The target is a bacterial protein containing a cupin type-2 domain. The site is a patch of strands and neighbouring loops, which a 94-residue minibinder meets with its third and fourth helices.

Target sequence: MSERDLDSLLAANALAAGENFKVVTLGQTREVSHHVVQIRDREAPHIHKDHDVTVVILRGQGYLMWEKERMDLFAGDILFIPRGAAHYFINTHSGPTVALAIYSPPFDGKDTIPVEQP

Starting binder: GRALTYEELEELYKGNNPEERIEFMREVSESVHELSDEELEIYMRFFIEYGRRKREEADEWEEEVDEPEAVMDFYEAYQNLMARILRVLEEREQ

A model of the two together, with the target as the first chain:
């Protein structure tokens, strides 16, 4: 990552009008990948079959539905979502919520399995 | 524009390369308000089952490896489309 300032990173990778979701990959090794995620509205429900995710809320607020439990999240909150846990985030901030997402092993797009909304 | 049936969606995706699949999702995202609840549910079911089926098929045979950039672009387009469909359906219920 060449940017050390979150505002500069977000300005360079701003959500376009009508976009809900955008990911900036900060870096990847054989063991881990790091991303900054912007969410304007919400995620679709999903599971990560083969990797764990650590999420740090950098800006904004909302709630996470995790296996039917609601967890209110605010900037500064950190959580660990183990593989196999169904989850999705709903933004309640007036602008996009921004999170750091760390996947182990690295995000590969093959084990994010959509689930129907309960 | 007339909504595609599930079978027509399958045929479209079989004929498309990854870039064309991503562009299709972006186009649908811009026009979700023009679709009925039934049509939106068909599209949502297709995209959920297509993703699941692709994963299951990769487990059973030698996998075609998509470029890393294409994987992320697909995931972004998918998340954008699904969130818009869910939002429209929720608003119509109220």
């Amino acid at each position: 990552m060449s940017e050390r300032d979150l505002d500069s990173l977000l300005a360079a990778n701003a959500l376009a009008a009508g976009e809900n979701f955008k990911v900036v990959t900060l870096g990847q090794t054989r063991e881990v990948s790091h991303h900054v995620v912007q969410i304007r509205d919400r995620e679709a429900p999903h599971i990560h079959k083969d990797h764990d995710v650590t999420v740090v809320i950098l800006r904004g607020q909302g709630y996470l539905m995790w296996e039917k439990e609601r967890m209110d999240l605010f900037a500064g909150d950190i959580l660990f979502i183990p593989r196999g846990a169904a989850h999705y985030f709903i933004n309640t901030h007036s602008g996009p919520t921004v999170a750091l997402a760390i996947y182990s092993p690295p995000f590969d797009g093959k084990d994010t399995i959509p689930v129907e909304q309960p | 524009g007339r909504a595609l049936t599930y079978e027509e969606l399958e045929e479209l995706y079989k004929g498309n390369n990854p870039e064309e699949r991503i562009e299709f999702m972006r186009e649908v995202s811009e026009s979700v308000h023009e679709l009925s609840d039934e049509e939106l549910e068909i599209y949502m079911r297709f995209f959920i089952e297509y993703g699941r089926r692709k994963r299951e098929e990769a487990d059973e045979w030698e996998e075609e490896v998509d470029e890393p950039e294409a994987v992320m672009d697909f995931y972004e387009a998918y998340q954008n489309l699904m969130a818009r469909i869910l939002r429209v359906l929720e608003e119509r219920e109220q």

In the starting design, helix 4 lays Met72 and Tyr75 against target Phe107, while its Glu76, Gln79, Asn80 and Arg84 hydrogen-bond to the target backbone. From helix 3, Ile48 rests on target Pro114 and Arg55 pairs with target Asp50. Nothing here is measured: the structures are models, and each effect on binding is a computed judgement of the interface.

Trial 1 makes the binder swap Arg55Phe, which is predicted to be neutral. The ring gives up the salt bridge to target Asp50 and a hydrogen bond to the backbone of target Lys110, but still lies against Lys110 and Asp111. Packing may make up for the lost polar contacts. The starting design is retained.

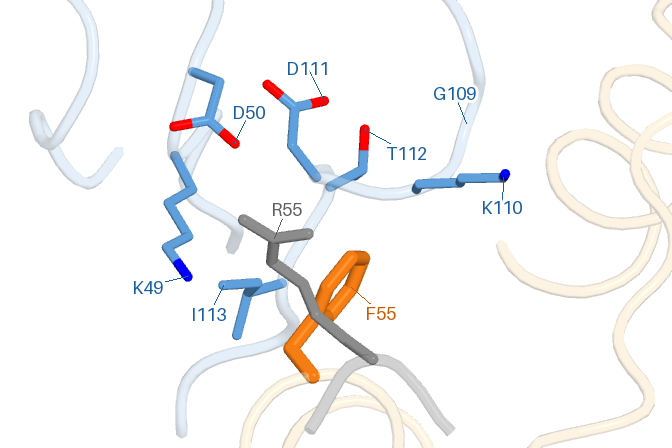
Arg55Phe near target Asp50, Lys110 and Asp111, with the old side chain gray, the new one orange and target residues blue. Each close-up shows one of several predicted models, with close polar atoms joined by dashes; the text goes by what most predictions agree on, which may be fewer bonds.

Trial 2 combines Ile48Phe and Tyr75Gln, and the pair is expected to hurt. Before the swaps, Ile48 touches target Pro114 and Tyr75 covers target Phe21, Phe107 and Thr112. Afterwards the binder cannot be placed reliably, so there are no new contacts to interpret and neither swap can be singled out. Both are set aside.

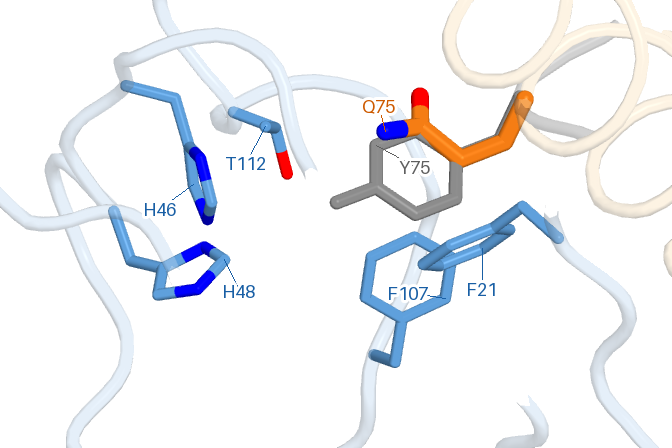
Tyr75Gln among target Phe21, His46, Phe107 and Thr112.

In trial 3, Met72Tyr with Asn80Phe is predicted to be strongly deleterious. Met72 normally sits on target Val23 and Phe107, and Asn80 bonds to the backbone of target Asn20 and Phe21. A phenyl ring cannot replace those bonds, and either larger side chain might crowd the interface, but the resulting model is too uncertain to tell. Neither is kept.

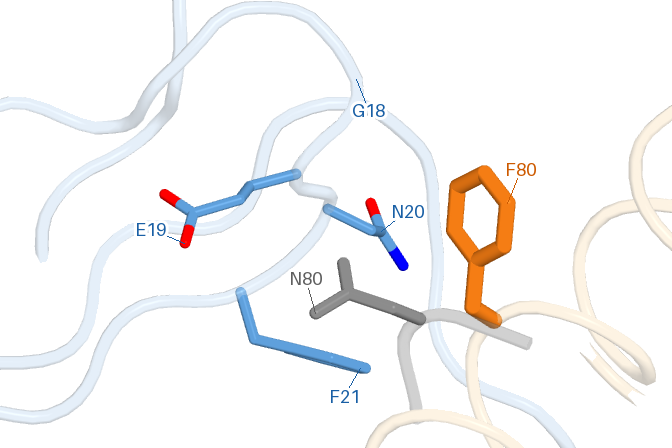
Asn80Phe beside target Gly18 through Phe21.

Trial 4, Ala83Gly in helix 4, is expected to help greatly. The alanine methyl presses on target Arg42, whereas glycine only grazes it and target Asn20 and Asp41. Elsewhere, binder Tyr75 and Gln79 gain hydrogen bonds to target His46, and the Gln79 backbone gains one to target Asn20. Glycine usually costs helix stability, but here removing the methyl probably lets the helix seat better. This becomes the best design so far.

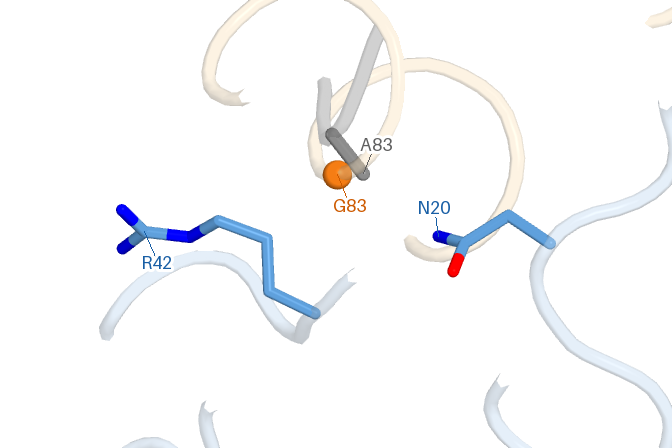
Ala83Gly facing target Asn20 and Arg42.

Trial 5 adds Asn80Phe and Arg87His to that design, and is expected to hurt badly. Both original residues grip the target backbone, Asn80 at Asn20 and Phe21, and Arg87 at Asp41 and Asn91. Disrupting those anchors is a plausible cause, though no dependable binding geometry emerges to show it. The pair is dropped.

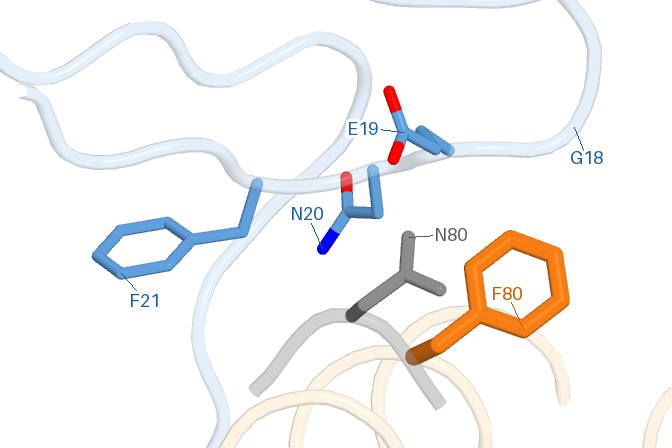
Asn80Phe with target Glu19, Asn20 and Phe21.

Asn80Asp alone, in trial 6, is predicted to be deleterious. Aspartate keeps the bond to the backbone of target Asn20 but loses the one to Phe21, and brings a negative charge close to target Glu19. Binder Arg84 also loses its packing against target Gly18 and Asn20. Since the shape hardly changes, the amide's neutrality and ability to donate hydrogen bonds seem to matter. Asn80 stays.

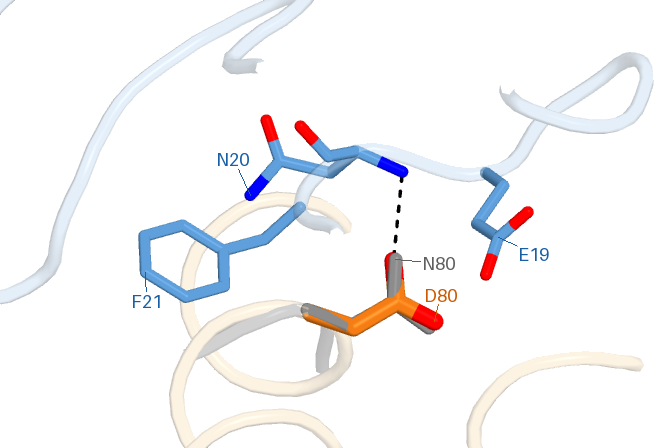
Asn80Asp next to target Glu19, Asn20 and Phe21.

Trial 7, Val65Ala, is expected to make little difference and is not adopted. This binder loop position only brushes target Lys110 with either side chain, so there is probably little to gain or lose.

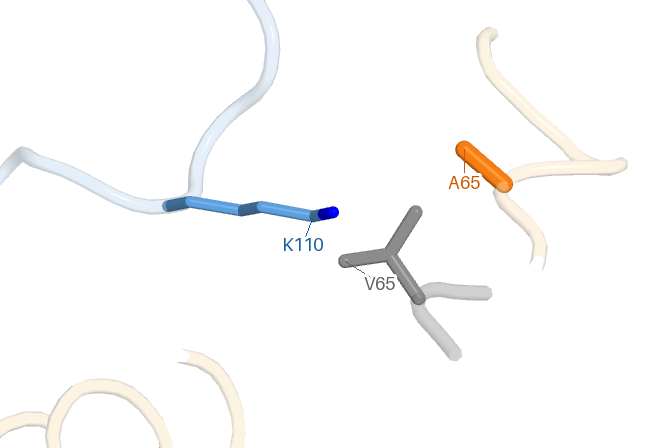
Val65Ala near target Lys110, with the old binder laid onto the new pose.

For trial 8, Arg55Tyr, the prediction is neutral. Tyrosine preserves the packing against target Lys110, Asp111 and Ile113. The salt bridges from binder Arg55 to target Asp50 and binder Asp59 to target Lys49 disappear, but so does the like-charge approach of Arg55 to Lys49, and these changes may roughly cancel. The swap is not kept.

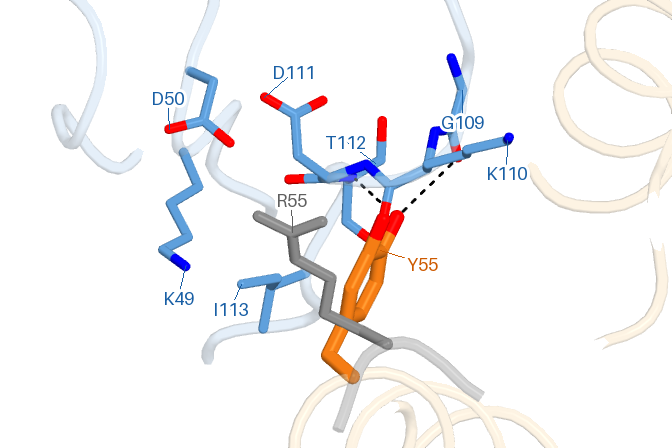
Arg55Tyr with target Lys49, Asp50, Lys110, Asp111 and Ile113.

Trial 9, Met72Ile in helix 4, is predicted to be neutral. Isoleucine no longer reaches target His35 but still covers target Val23 and Phe107, which apparently accept either hydrophobic side chain. The binder's salt bridges to target Lys49 and Asp50 go too, with no evident net cost. Methionine remains.

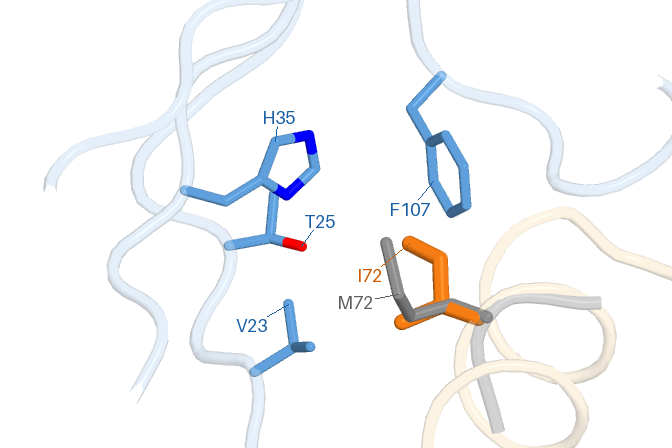
Met72Ile by target Val23, His35 and Phe107.

Trial 10 pairs Arg55Phe with Tyr75Gln, and together they are predicted to be beneficial. Position 75 trades aromatic packing and its bond to target His46 for hydrogen bonds to the backbone of target Gly109 and Thr112. Phe55 keeps only a contact with target Lys110, while binder Glu56 settles against target Ile113 and binder Val71 against target Lys110. The binder seems to fit this stretch in a new way. Both swaps have appeared before without benefit, so the gain may depend on their pairing or on binder Gly83, and neither earns sole credit. Both are carried forward.

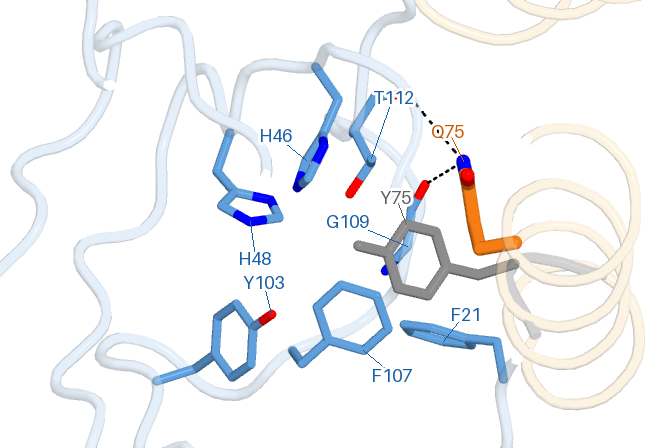
Tyr75Gln with target Phe21, His46, Phe107, Gly109 and Thr112.

In trial 11, Glu76Gln in helix 4 is expected to hurt. Both side chains lie against target Phe21 and Lys22 and bond to the backbone of target Val23, so the contacts do not explain the loss. A negative charge near Lys22 may be useful, and the glutamate stays.

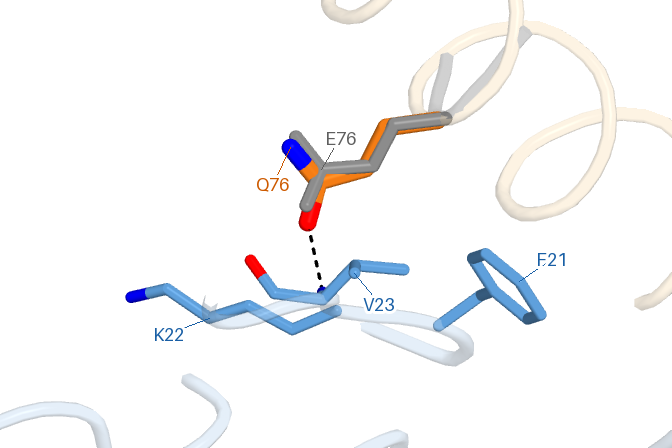
Glu76Gln alongside target Phe21, Lys22 and Val23.

Trial 12 tries Ile48Phe by itself, and it is expected to help. Isoleucine touches target Pro114 and Glu116; the ring keeps both and adds target Val115, probably covering more of this surface from helix 3. The swap joins the best design so far. That design now holds both swaps from trial 2, which suggests that their value depends on the background, now including binder Phe55 and Gly83.

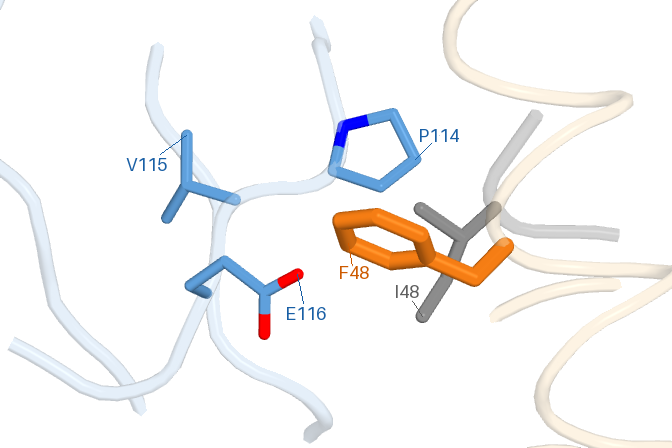
Ile48Phe by target Pro114, Val115 and Glu116.

Tyr78Asn, trial 13, is predicted to be strongly deleterious. The helix 4 tyrosine lies against target Pro114, which the short asparagine scarcely reaches. Aromatic rings pack well on proline, and losing that contact is the likely cause, despite new contacts from binder Met82 and Glu90. Tyr78 is retained.

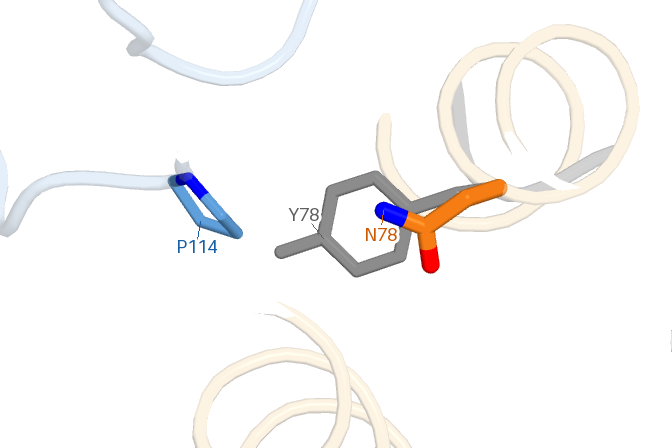
Tyr78Asn opposite target Pro114.

Trial 14, Gly83Asn, is expected to hurt severely and is discarded. Glycine skims target Asn20 and Asp41 through Glu43, while the asparagine variant gives no trustworthy placement. Given the result with alanine, there is probably too little room for a side chain.

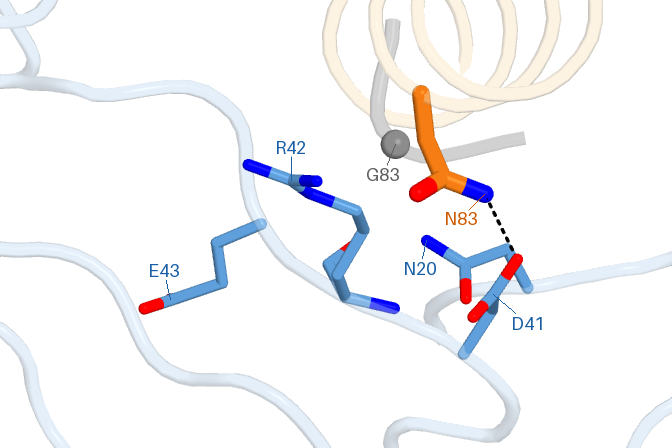
Gly83Asn amid target Asn20, Asp41, Arg42 and Glu43.

In trial 15, Arg45Lys is predicted to be neutral. This helix 3 position keeps its charge and makes no consistent contact with the target in either form. The best design so far is unchanged.

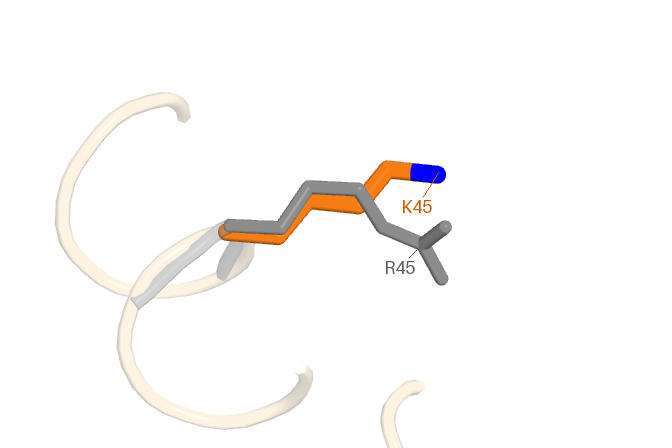
Arg45Lys, with no target residue near enough to draw.

Trial 16, Val71Leu in helix 4, is expected neither to help nor to hurt. Both residues rest on target Gly109 and Lys110, so the extra carbon finds no new partner, and binder Arg52 loses its packing on target Pro114. Valine stays.

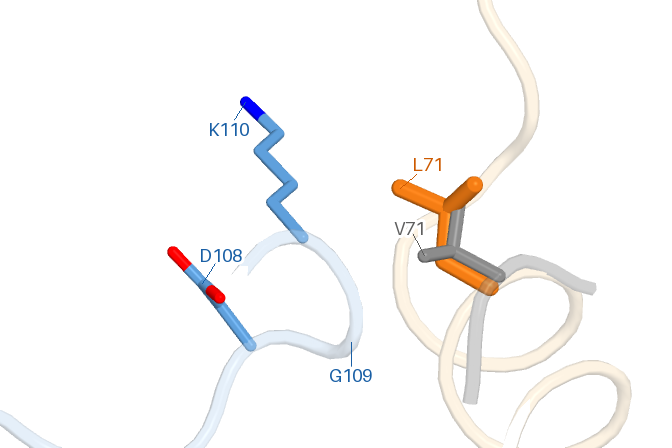
Val71Leu beside target Asp108, Gly109 and Lys110.

Trial 17 combines Val65Ala and Asn80Ile, a pair predicted to be highly deleterious. Val65 has no stable target contact here, whereas Asn80 holds the backbone of target Asn20 and Phe21, which an isoleucine side chain cannot do. The new complex is too uncertain to inspect, but the earlier neutrality of Val65Ala points to position 80. Neither swap is taken.

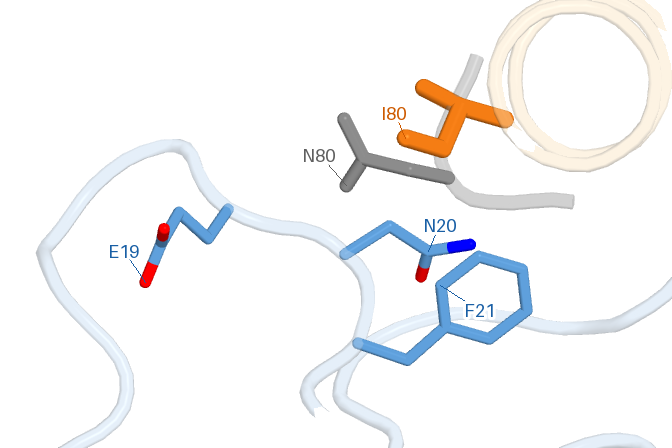
Asn80Ile near target Glu19, Asn20 and Phe21.

In trial 18, Tyr78Arg with Arg87Tyr is expected to hurt a great deal. Arg78 leaves target Pro114 for a bond to the backbone of target Thr112, and binder Gln75 loses its bonds to target Gly109 and Thr112. Tyr87 lies against target Asp41 and Arg42 but lacks arginine's bonds to the backbone of target Asp41 and Asn91. Either swap could be responsible, and both are rejected.

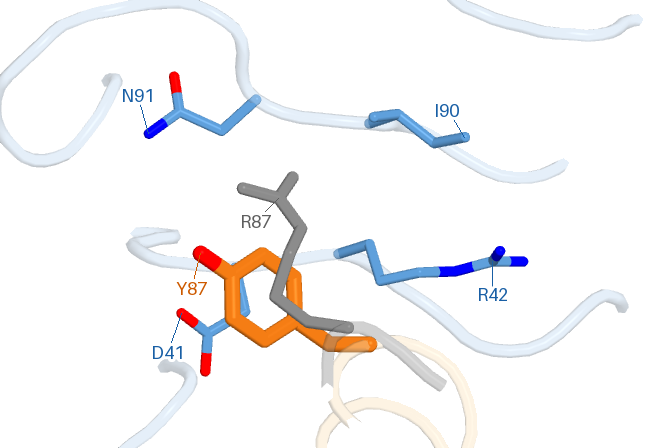
Arg87Tyr with target Asp41, Arg42, Ile90 and Asn91.

The best design overall comes from trial 12. It carries Ile48Phe, Arg55Phe, Tyr75Gln and Ala83Gly, and its confidently modelled interface is predicted to be far better than the starting one.

Final binder: GRALTYEELEELYKGNNPEERIEFMREVSESVHELSDEELEIYMRFFFEYGRRKFEEADEWEEEVDEPEAVMDFQEAYQNLMGRILRVLEEREQ

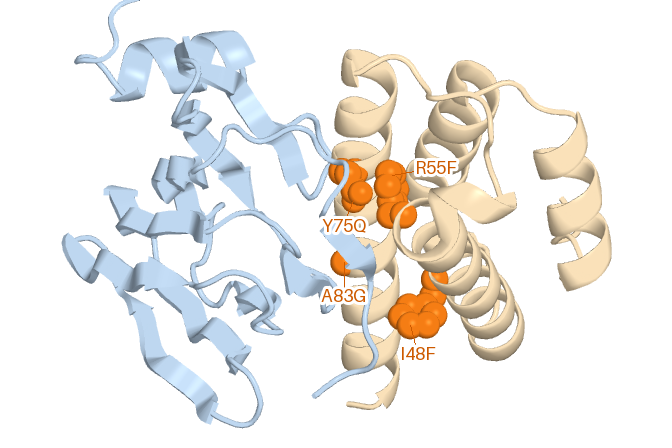
The final complex, with the target pale blue, the binder pale orange and side chains that differ from the start as orange spheres.

Against this target, the predictions favor a closely seated helix whose polar side chains bond to exposed backbone. That means binder Asn80 at target Asn20 and Phe21, binder Glu76 at target Val23, and glycine at binder position 83 to leave room by target Arg42. Binder Gln75 suits target Gly109 and Thr112 when Phe55 and Gly83 accompany it. Binder Gln79, Arg84 and Arg87 extend this network, though none is tested alone. Around target Pro114, the predictions favor aromatic rings at binder positions 48 and 78.

Binder positions 45, 55, 65, 71 and 72 tolerate the single swaps tried. The changes to avoid, by these predictions, are a side chain at binder position 83, an acidic or hydrophobic residue at 80, loss of the charge at 76 and loss of the ring at 78.